Designing a nanobody against MazF

The target is the mRNA interferase MazF, a bacterial toxin that cleaves RNA. The site lies at its C-terminal end, where a helical stretch bearing aromatic and aliphatic side chains runs into an acidic tail.

Target sequence: MAKSYIPERNHIIWLDFEPTKGKEIRKYRPTLVLSSKEYNGATGLVICCPISTSIRGGNTEVPVNNLDQPSVVAASLIQTLSWKDRKAKFITEAEHPVMDEVLYRIIPLIGADQLFEESI

Starting nanobody sequence: EVQLVESGGGVVQPGGSLRLSCAASGFTSGSLYMYWYRQAAGIERELIASIQILGDTKYADSVKGRFTISRDNSENTMYLQMNSLRAEDTGLYYCVKNDVSLGRRVTVSNVWGQGTLVTVSS

All structures and outcomes here are computed, not measured. Residues are numbered sequentially along each chain, not by an antibody scheme. Target residues are labelled MazF, and all others belong to the nanobody. Each step mutates the current lead, the best design so far, and is compared with it.

Step 1. In CDR1, Tyr33 hydrogen-bonds to MazF Asp113 and rests against MazF Phe116 and Glu117. What does Tyr33→Phe do?

Result: Predicted binding is stronger, and this becomes the current lead. The ring keeps its packing without the hydrogen bond, while the Gly30 backbone gains a bond to MazF Glu101. The hydroxyl appears dispensable.

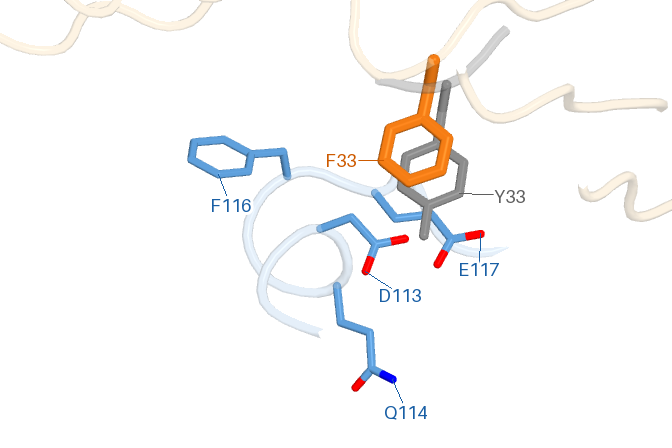
Tyr33→Phe with MazF Asp113, Phe116 and Glu117, showing the old side chain in gray, the new in orange and target residues in blue. Only one of the repeated predictions is pictured each time, with dashes for its possible hydrogen bonds; the text counts only contacts that most of the models share.

Step 2. Leu32 touches MazF Tyr104, Ile107 and Phe116, and Gln52 hydrogen-bonds to MazF Asp113. Asn98 grazes MazF Phe116, while Val100 packs against it and makes a backbone bond to MazF Tyr104. How do Leu32→Tyr, Gln52→Arg, Asn98→Gln and Val100→Ile fare together?

Result: Predicted affinity rises, and all four are carried forward. Tyr32, Arg52 and Gln98 hydrogen-bond to the backbone of MazF Tyr104, Pro108 and Phe116, respectively, and Arg52 forms a salt bridge with MazF Asp113. Longer reach probably helps, though this step cannot credit any one mutation.

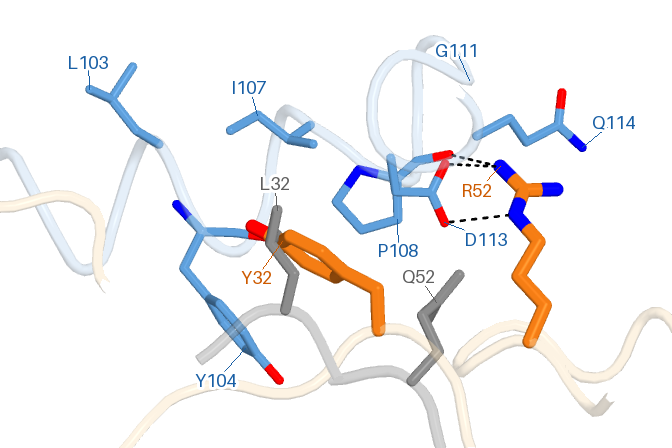
Leu32→Tyr and Gln52→Arg with MazF Tyr104, Pro108 and Asp113.

Step 3. In CDR2, Arg52 engages MazF Pro108, Asp113 and Gln114. What follows from Arg52→Asn?

Result: Predicted binding is weaker. Asn52 only brushes MazF Pro108, and the nanobody shifts position. A short, neutral side chain seems unable to replace arginine's reach and charge.

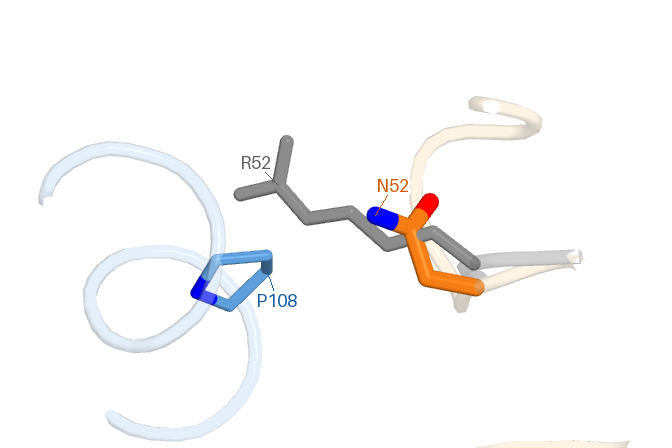
Arg52→Asn with MazF Pro108, the old binder overlaid on the new pose.

Step 4. Tyr35 in CDR1 lies against MazF Glu118 and hydrogen-bonds to its backbone. What about Tyr35→Asn?

Result: The predicted loss is large, and no reliable bound structure emerges. Asparagine is probably too short to hold the tail as tyrosine does.

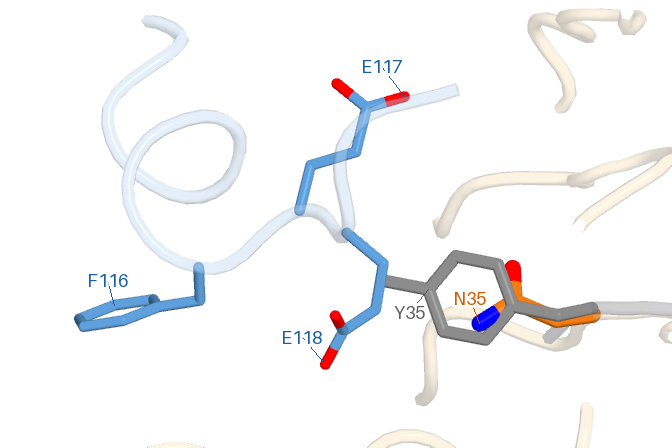
Tyr35→Asn, placed on the earlier pose, with MazF Phe116, Glu117 and Glu118.

Step 5. The Ser31 backbone bonds to MazF Tyr104, Tyr32 lies along the helix, Phe33 covers MazF Asp113, Gln114, Phe116 and Glu117, and Arg52 pairs with MazF Asp113. What happens with Ser31→Val, Tyr32→Leu, Phe33→Ile and Arg52→Asn?

Result: Predicted affinity falls sharply. Val31 makes no lasting contact, Leu32 keeps only MazF Tyr104 and Ile107, Ile33 keeps only MazF Glu117, and the salt bridge at 52 disappears. Thinner packing and lost polar bonds probably both contribute.

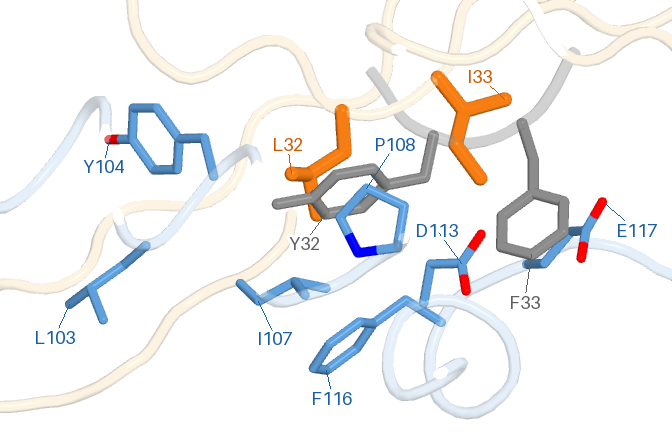
Tyr32→Leu and Phe33→Ile with MazF Tyr104, Ile107 and Glu117.

Step 6. Tyr32, Phe33 and Arg52 all touch MazF Asp113, and Gln98 bonds to the MazF Phe116 backbone. How do Tyr32→Leu, Phe33→Tyr, Arg52→Asn and Gln98→Ala perform?

Result: The variant greatly underperforms in silico. Tyr33 and Asn52 hydrogen-bond to MazF Asp113, but apparently cannot make up for the lost salt bridge and the backbone bonds from positions 32, 52 and 98.

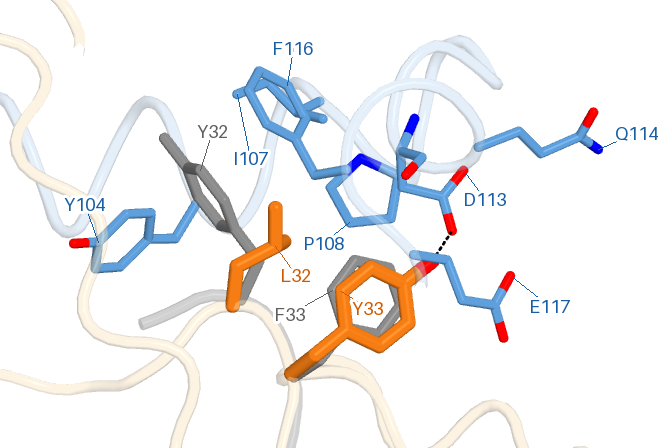
Tyr32→Leu and Phe33→Tyr with MazF Tyr104, Asp113 and Glu117, the old binder overlaid on the new pose.

Step 7. Ser31 and Tyr32 bond to MazF Tyr104, Arg52 to MazF Pro108 and Asp113, and Gln98 to MazF Phe116. What comes of Ser31→Val, Tyr32→Leu, Arg52→Asn and Gln98→Ala?

Result: There is a predicted loss. Val31 and Ala98 find no stable partner, Leu32 touches only MazF Phe116, and Asn52 hydrogen-bonds to MazF Asp113. The reduced polar network is a likely cause.

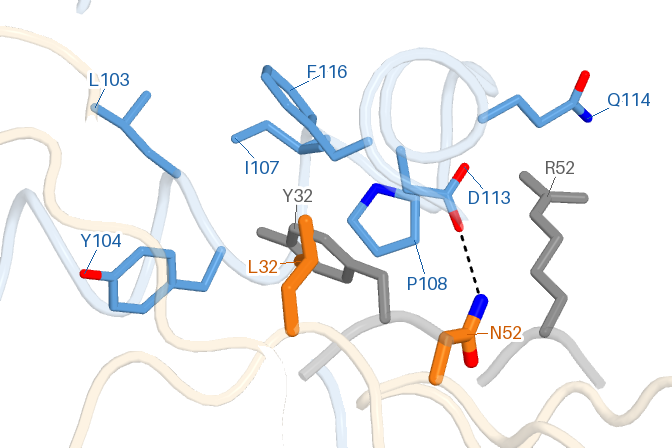
Tyr32→Leu and Arg52→Asn with MazF Tyr104, Asp113 and Phe116.

Step 8. Asn110 in CDR3 hydrogen-bonds to MazF Glu118. What does Asn110→Tyr do?

Result: It outperforms the current lead in silico and replaces it. Tyr110 keeps the bond and also packs against the glutamate, which plausibly steadies the tail. Elsewhere, Ser29 gains a hydrogen bond to MazF Arg105, and Ser50 gains one to MazF Glu117.

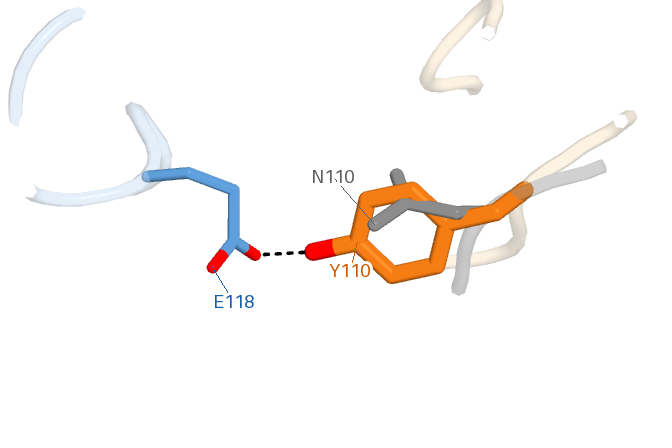
Asn110→Tyr with MazF Glu118.

Step 9. Ile100 in CDR3 rests on MazF Phe116. How does Ile100→Val compare?

Result: Predicted binding is essentially unchanged, so Ile100 stays. Valine reaches the same ring, suggesting that either branched hydrophobic side chain suffices.

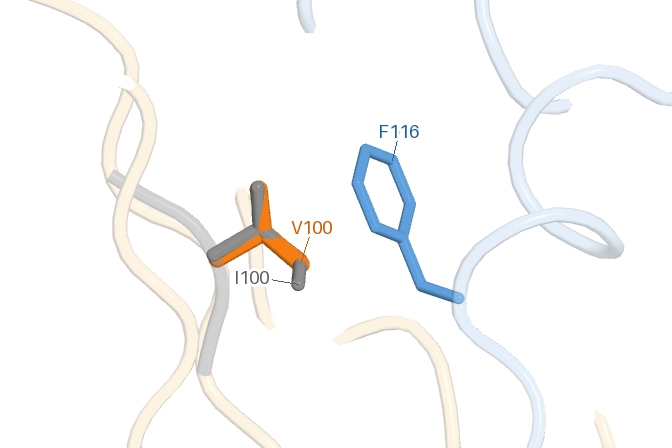
Ile100→Val with MazF Phe116.

Step 10. Arg52 bonds to the MazF Pro108 backbone and forms a salt bridge with MazF Asp113. What is the effect of Arg52→Gln?

Result: Predicted binding is much weaker. Gln52 hydrogen-bonds to MazF Asp113 but loses both of those interactions, and Ser29 loses its helix contacts. Since asparagine also gives a predicted loss, a neutral amide seems a poor substitute here.

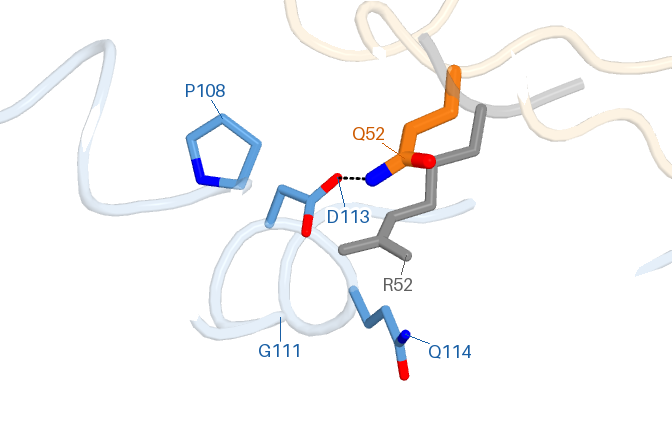
Arg52→Gln with MazF Pro108, Asp113 and Gln114.

Step 11. Ser101 in CDR3 only skims MazF Tyr104. What about Ser101→Met?

Result: Predicted affinity holds about level, and Ser101 stays. Methionine makes similarly slight contact, so this position probably sits at the edge of the interface.

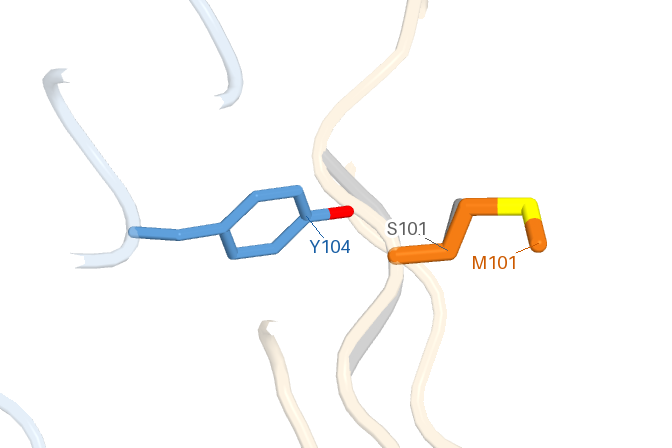
Ser101→Met with MazF Tyr104.

Step 12. Tyr110 both packs against and hydrogen-bonds to MazF Glu118. How does Tyr110→Asp fare?

Result: Predicted affinity falls steeply, and the nanobody cannot be placed reliably. Aspartate removes the ring and is likely repelled by the acidic tail.

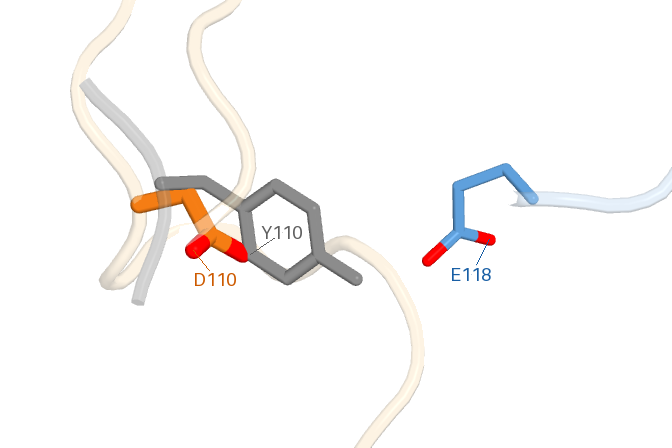
Tyr110→Asp, placed on the earlier pose, with MazF Glu118.

Step 13. Tyr32, Phe33 and Arg52 surround MazF Asp113, while Gln98 holds MazF Phe116. What follows from Tyr32→Leu, Phe33→Tyr, Arg52→Asn and Gln98→Arg?

Result: A large predicted loss follows. Arg98 keeps glutamine's contacts and adds a salt bridge to MazF Glu118, and Tyr33 bonds to MazF Asp113. These additions seem outweighed by the lost backbone bond at 32 and the near absence of contact at 52.

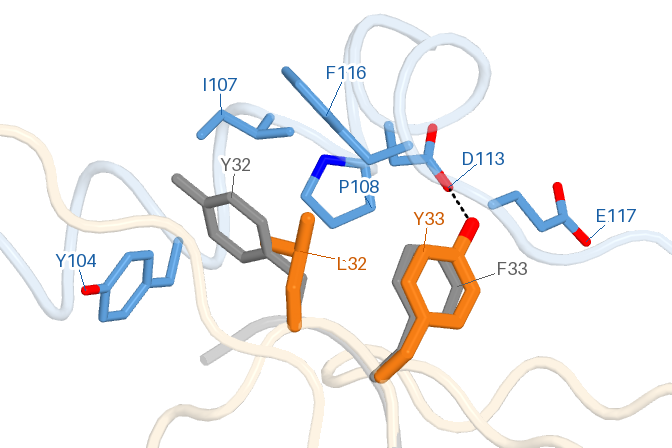
Tyr32→Leu and Phe33→Tyr with MazF Tyr104, Pro108 and Asp113, the old binder overlaid on the new pose.

Step 14. Gly30 grazes MazF Tyr104, Tyr32 bonds to its backbone, Phe33 touches MazF Asp113, Gln114 and Glu117, and Tyr110 holds MazF Glu118. What do Gly30→Asn, Tyr32→Leu, Phe33→Ile and Tyr110→Asp do?

Result: Predicted binding is far weaker, with no dependable model of the complex. Tyr110→Asp has this effect alone, so little can be learned about the other three.

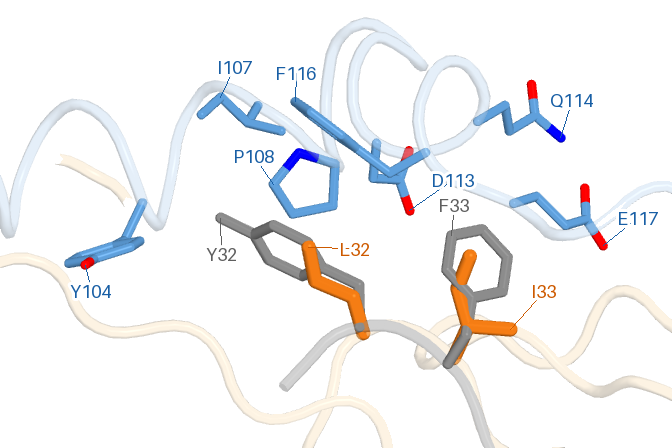
Tyr32→Leu and Phe33→Ile, placed on the earlier pose, with MazF Tyr104, Asp113 and Glu117.

Step 15. Tyr32, Arg52 and Tyr110 hydrogen-bond to MazF Tyr104, Pro108 and Glu118, respectively, and Phe33 leans on MazF Asp113. How do Tyr32→Leu, Phe33→Tyr, Arg52→Gln and Tyr110→Asn perform?

Result: These starting residues underperform by a wide margin in silico. Leu32 packs broadly, and Tyr33 and Gln52 bond to MazF Asp113, but Asn110 hardly reaches MazF Glu118. This apparently cannot replace the lost backbone bonds, salt bridge and grip on the tail.

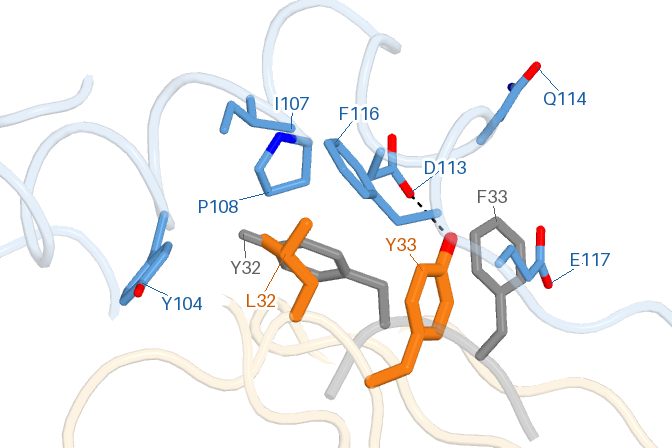
Tyr32→Leu and Phe33→Tyr with MazF Tyr104, Asp113 and Phe116.

Step 16. Tyr32 covers MazF Tyr104, Ile107 and Pro108, Arg52 pairs with MazF Asp113, Ser101 skims MazF Tyr104, and Tyr110 bonds to MazF Glu118. What comes of Tyr32→Arg, Arg52→Asn, Ser101→Ile and Tyr110→Phe?

Result: Predicted affinity falls a long way. Arg32 trades its packing for a salt bridge with MazF Glu101, close to the like charge of MazF Arg105. Asn52 and Ile101 make little contact, and Phe110 packs without a hydrogen bond. Several of these changes probably share the cost.

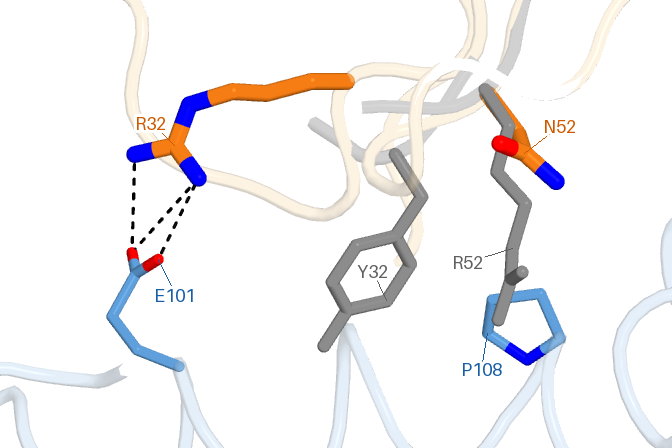
Tyr32→Arg and Arg52→Asn with MazF Glu101 and Pro108, the old binder overlaid on the new pose.

Step 17. Ser29 bonds to MazF Glu101 and Arg105, while Phe33, Tyr35 and Ile100 touch MazF Glu117, Glu118 and Phe116, respectively. What happens with Ser29→Val, Phe33→Trp, Tyr35→Lys and Ile100→Val?

Result: The predicted loss is large, and the binding mode is too uncertain to interpret. Steps 4 and 9 make losing Tyr35 a likelier cause than gaining Val100, though the other mutations may contribute.

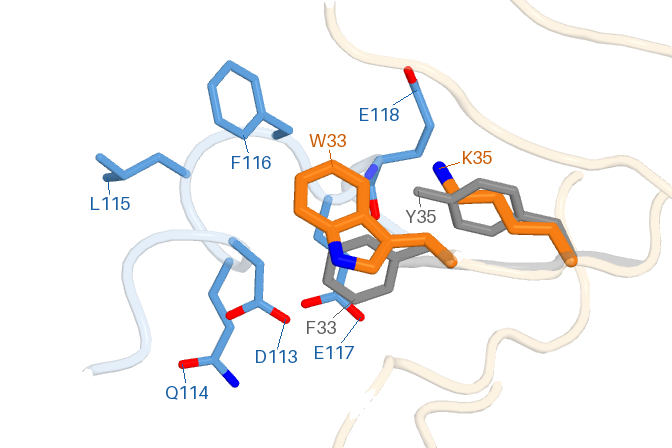
Phe33→Trp and Tyr35→Lys, placed on the earlier pose, with MazF Asp113, Glu117 and Glu118.

Step 18. Ser29 bonds to MazF Glu101 and Arg105, Gly30 and Ser101 brush MazF Tyr104, and Tyr59 in CDR2 grazes MazF Ile120. What do Ser29→Thr, Gly30→Leu, Tyr59→His and Ser101→Thr do?

Result: Predicted binding is weaker. Leu30 packs against MazF Tyr104, His59 remains peripheral, and neither threonine holds a contact. Lost hydrogen bonds, including those of Ser29, may explain the decline.

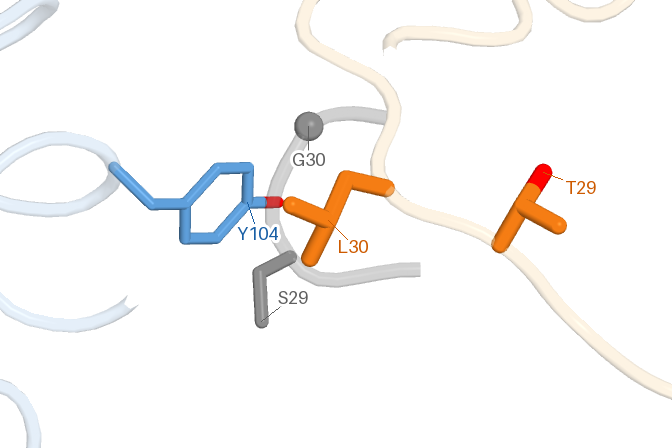
Ser29→Thr and Gly30→Leu with MazF Tyr104, the old binder overlaid on the new pose.

The best design is the one from step 8, carrying Leu32→Tyr, Tyr33→Phe, Gln52→Arg, Asn98→Gln, Val100→Ile and Asn110→Tyr. Its predicted binding is far stronger than the starting nanobody's, and its interface is modelled with confidence.

Final sequence: EVQLVESGGGVVQPGGSLRLSCAASGFTSGSYFMYWYRQAAGIERELIASIRILGDTKYADSVKGRFTISRDNSENTMYLQMNSLRAEDTGLYYCVKQDISLGRRVTVSYVWGQGTLVTVSS

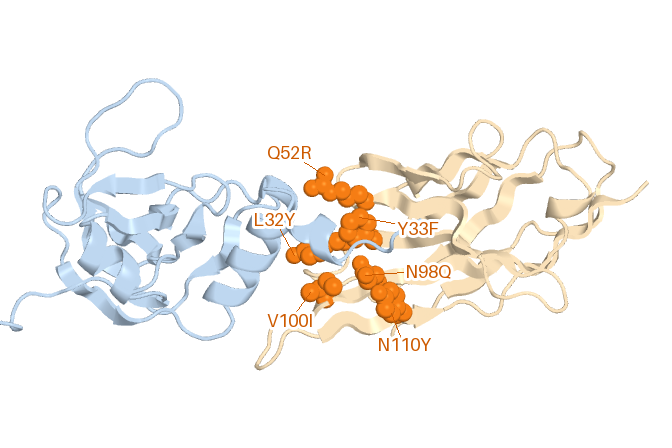
The final complex, with MazF in pale blue, the nanobody in pale orange and side chains that differ from the start as orange spheres.

The predictions favor a binder that holds both the helix and the acidic tail of MazF. Single mutations give the clearest support to arginine at 52, which pairs with MazF Asp113, to tyrosines at 35 and 110, which combine packing with hydrogen bonds at MazF Glu118, and to phenylalanine over tyrosine at 33. Tyr32 and Gln98, which reach the target backbone, are supported only in combinations, as is Ser29. Position 100 accepts isoleucine or valine against MazF Phe116, and 101 tolerates methionine.

The predictions disfavor neutral amides at 52, asparagine at 35 and aspartate at 110. Every combination that removes Tyr32 also loses predicted affinity, even when it adds a salt bridge elsewhere.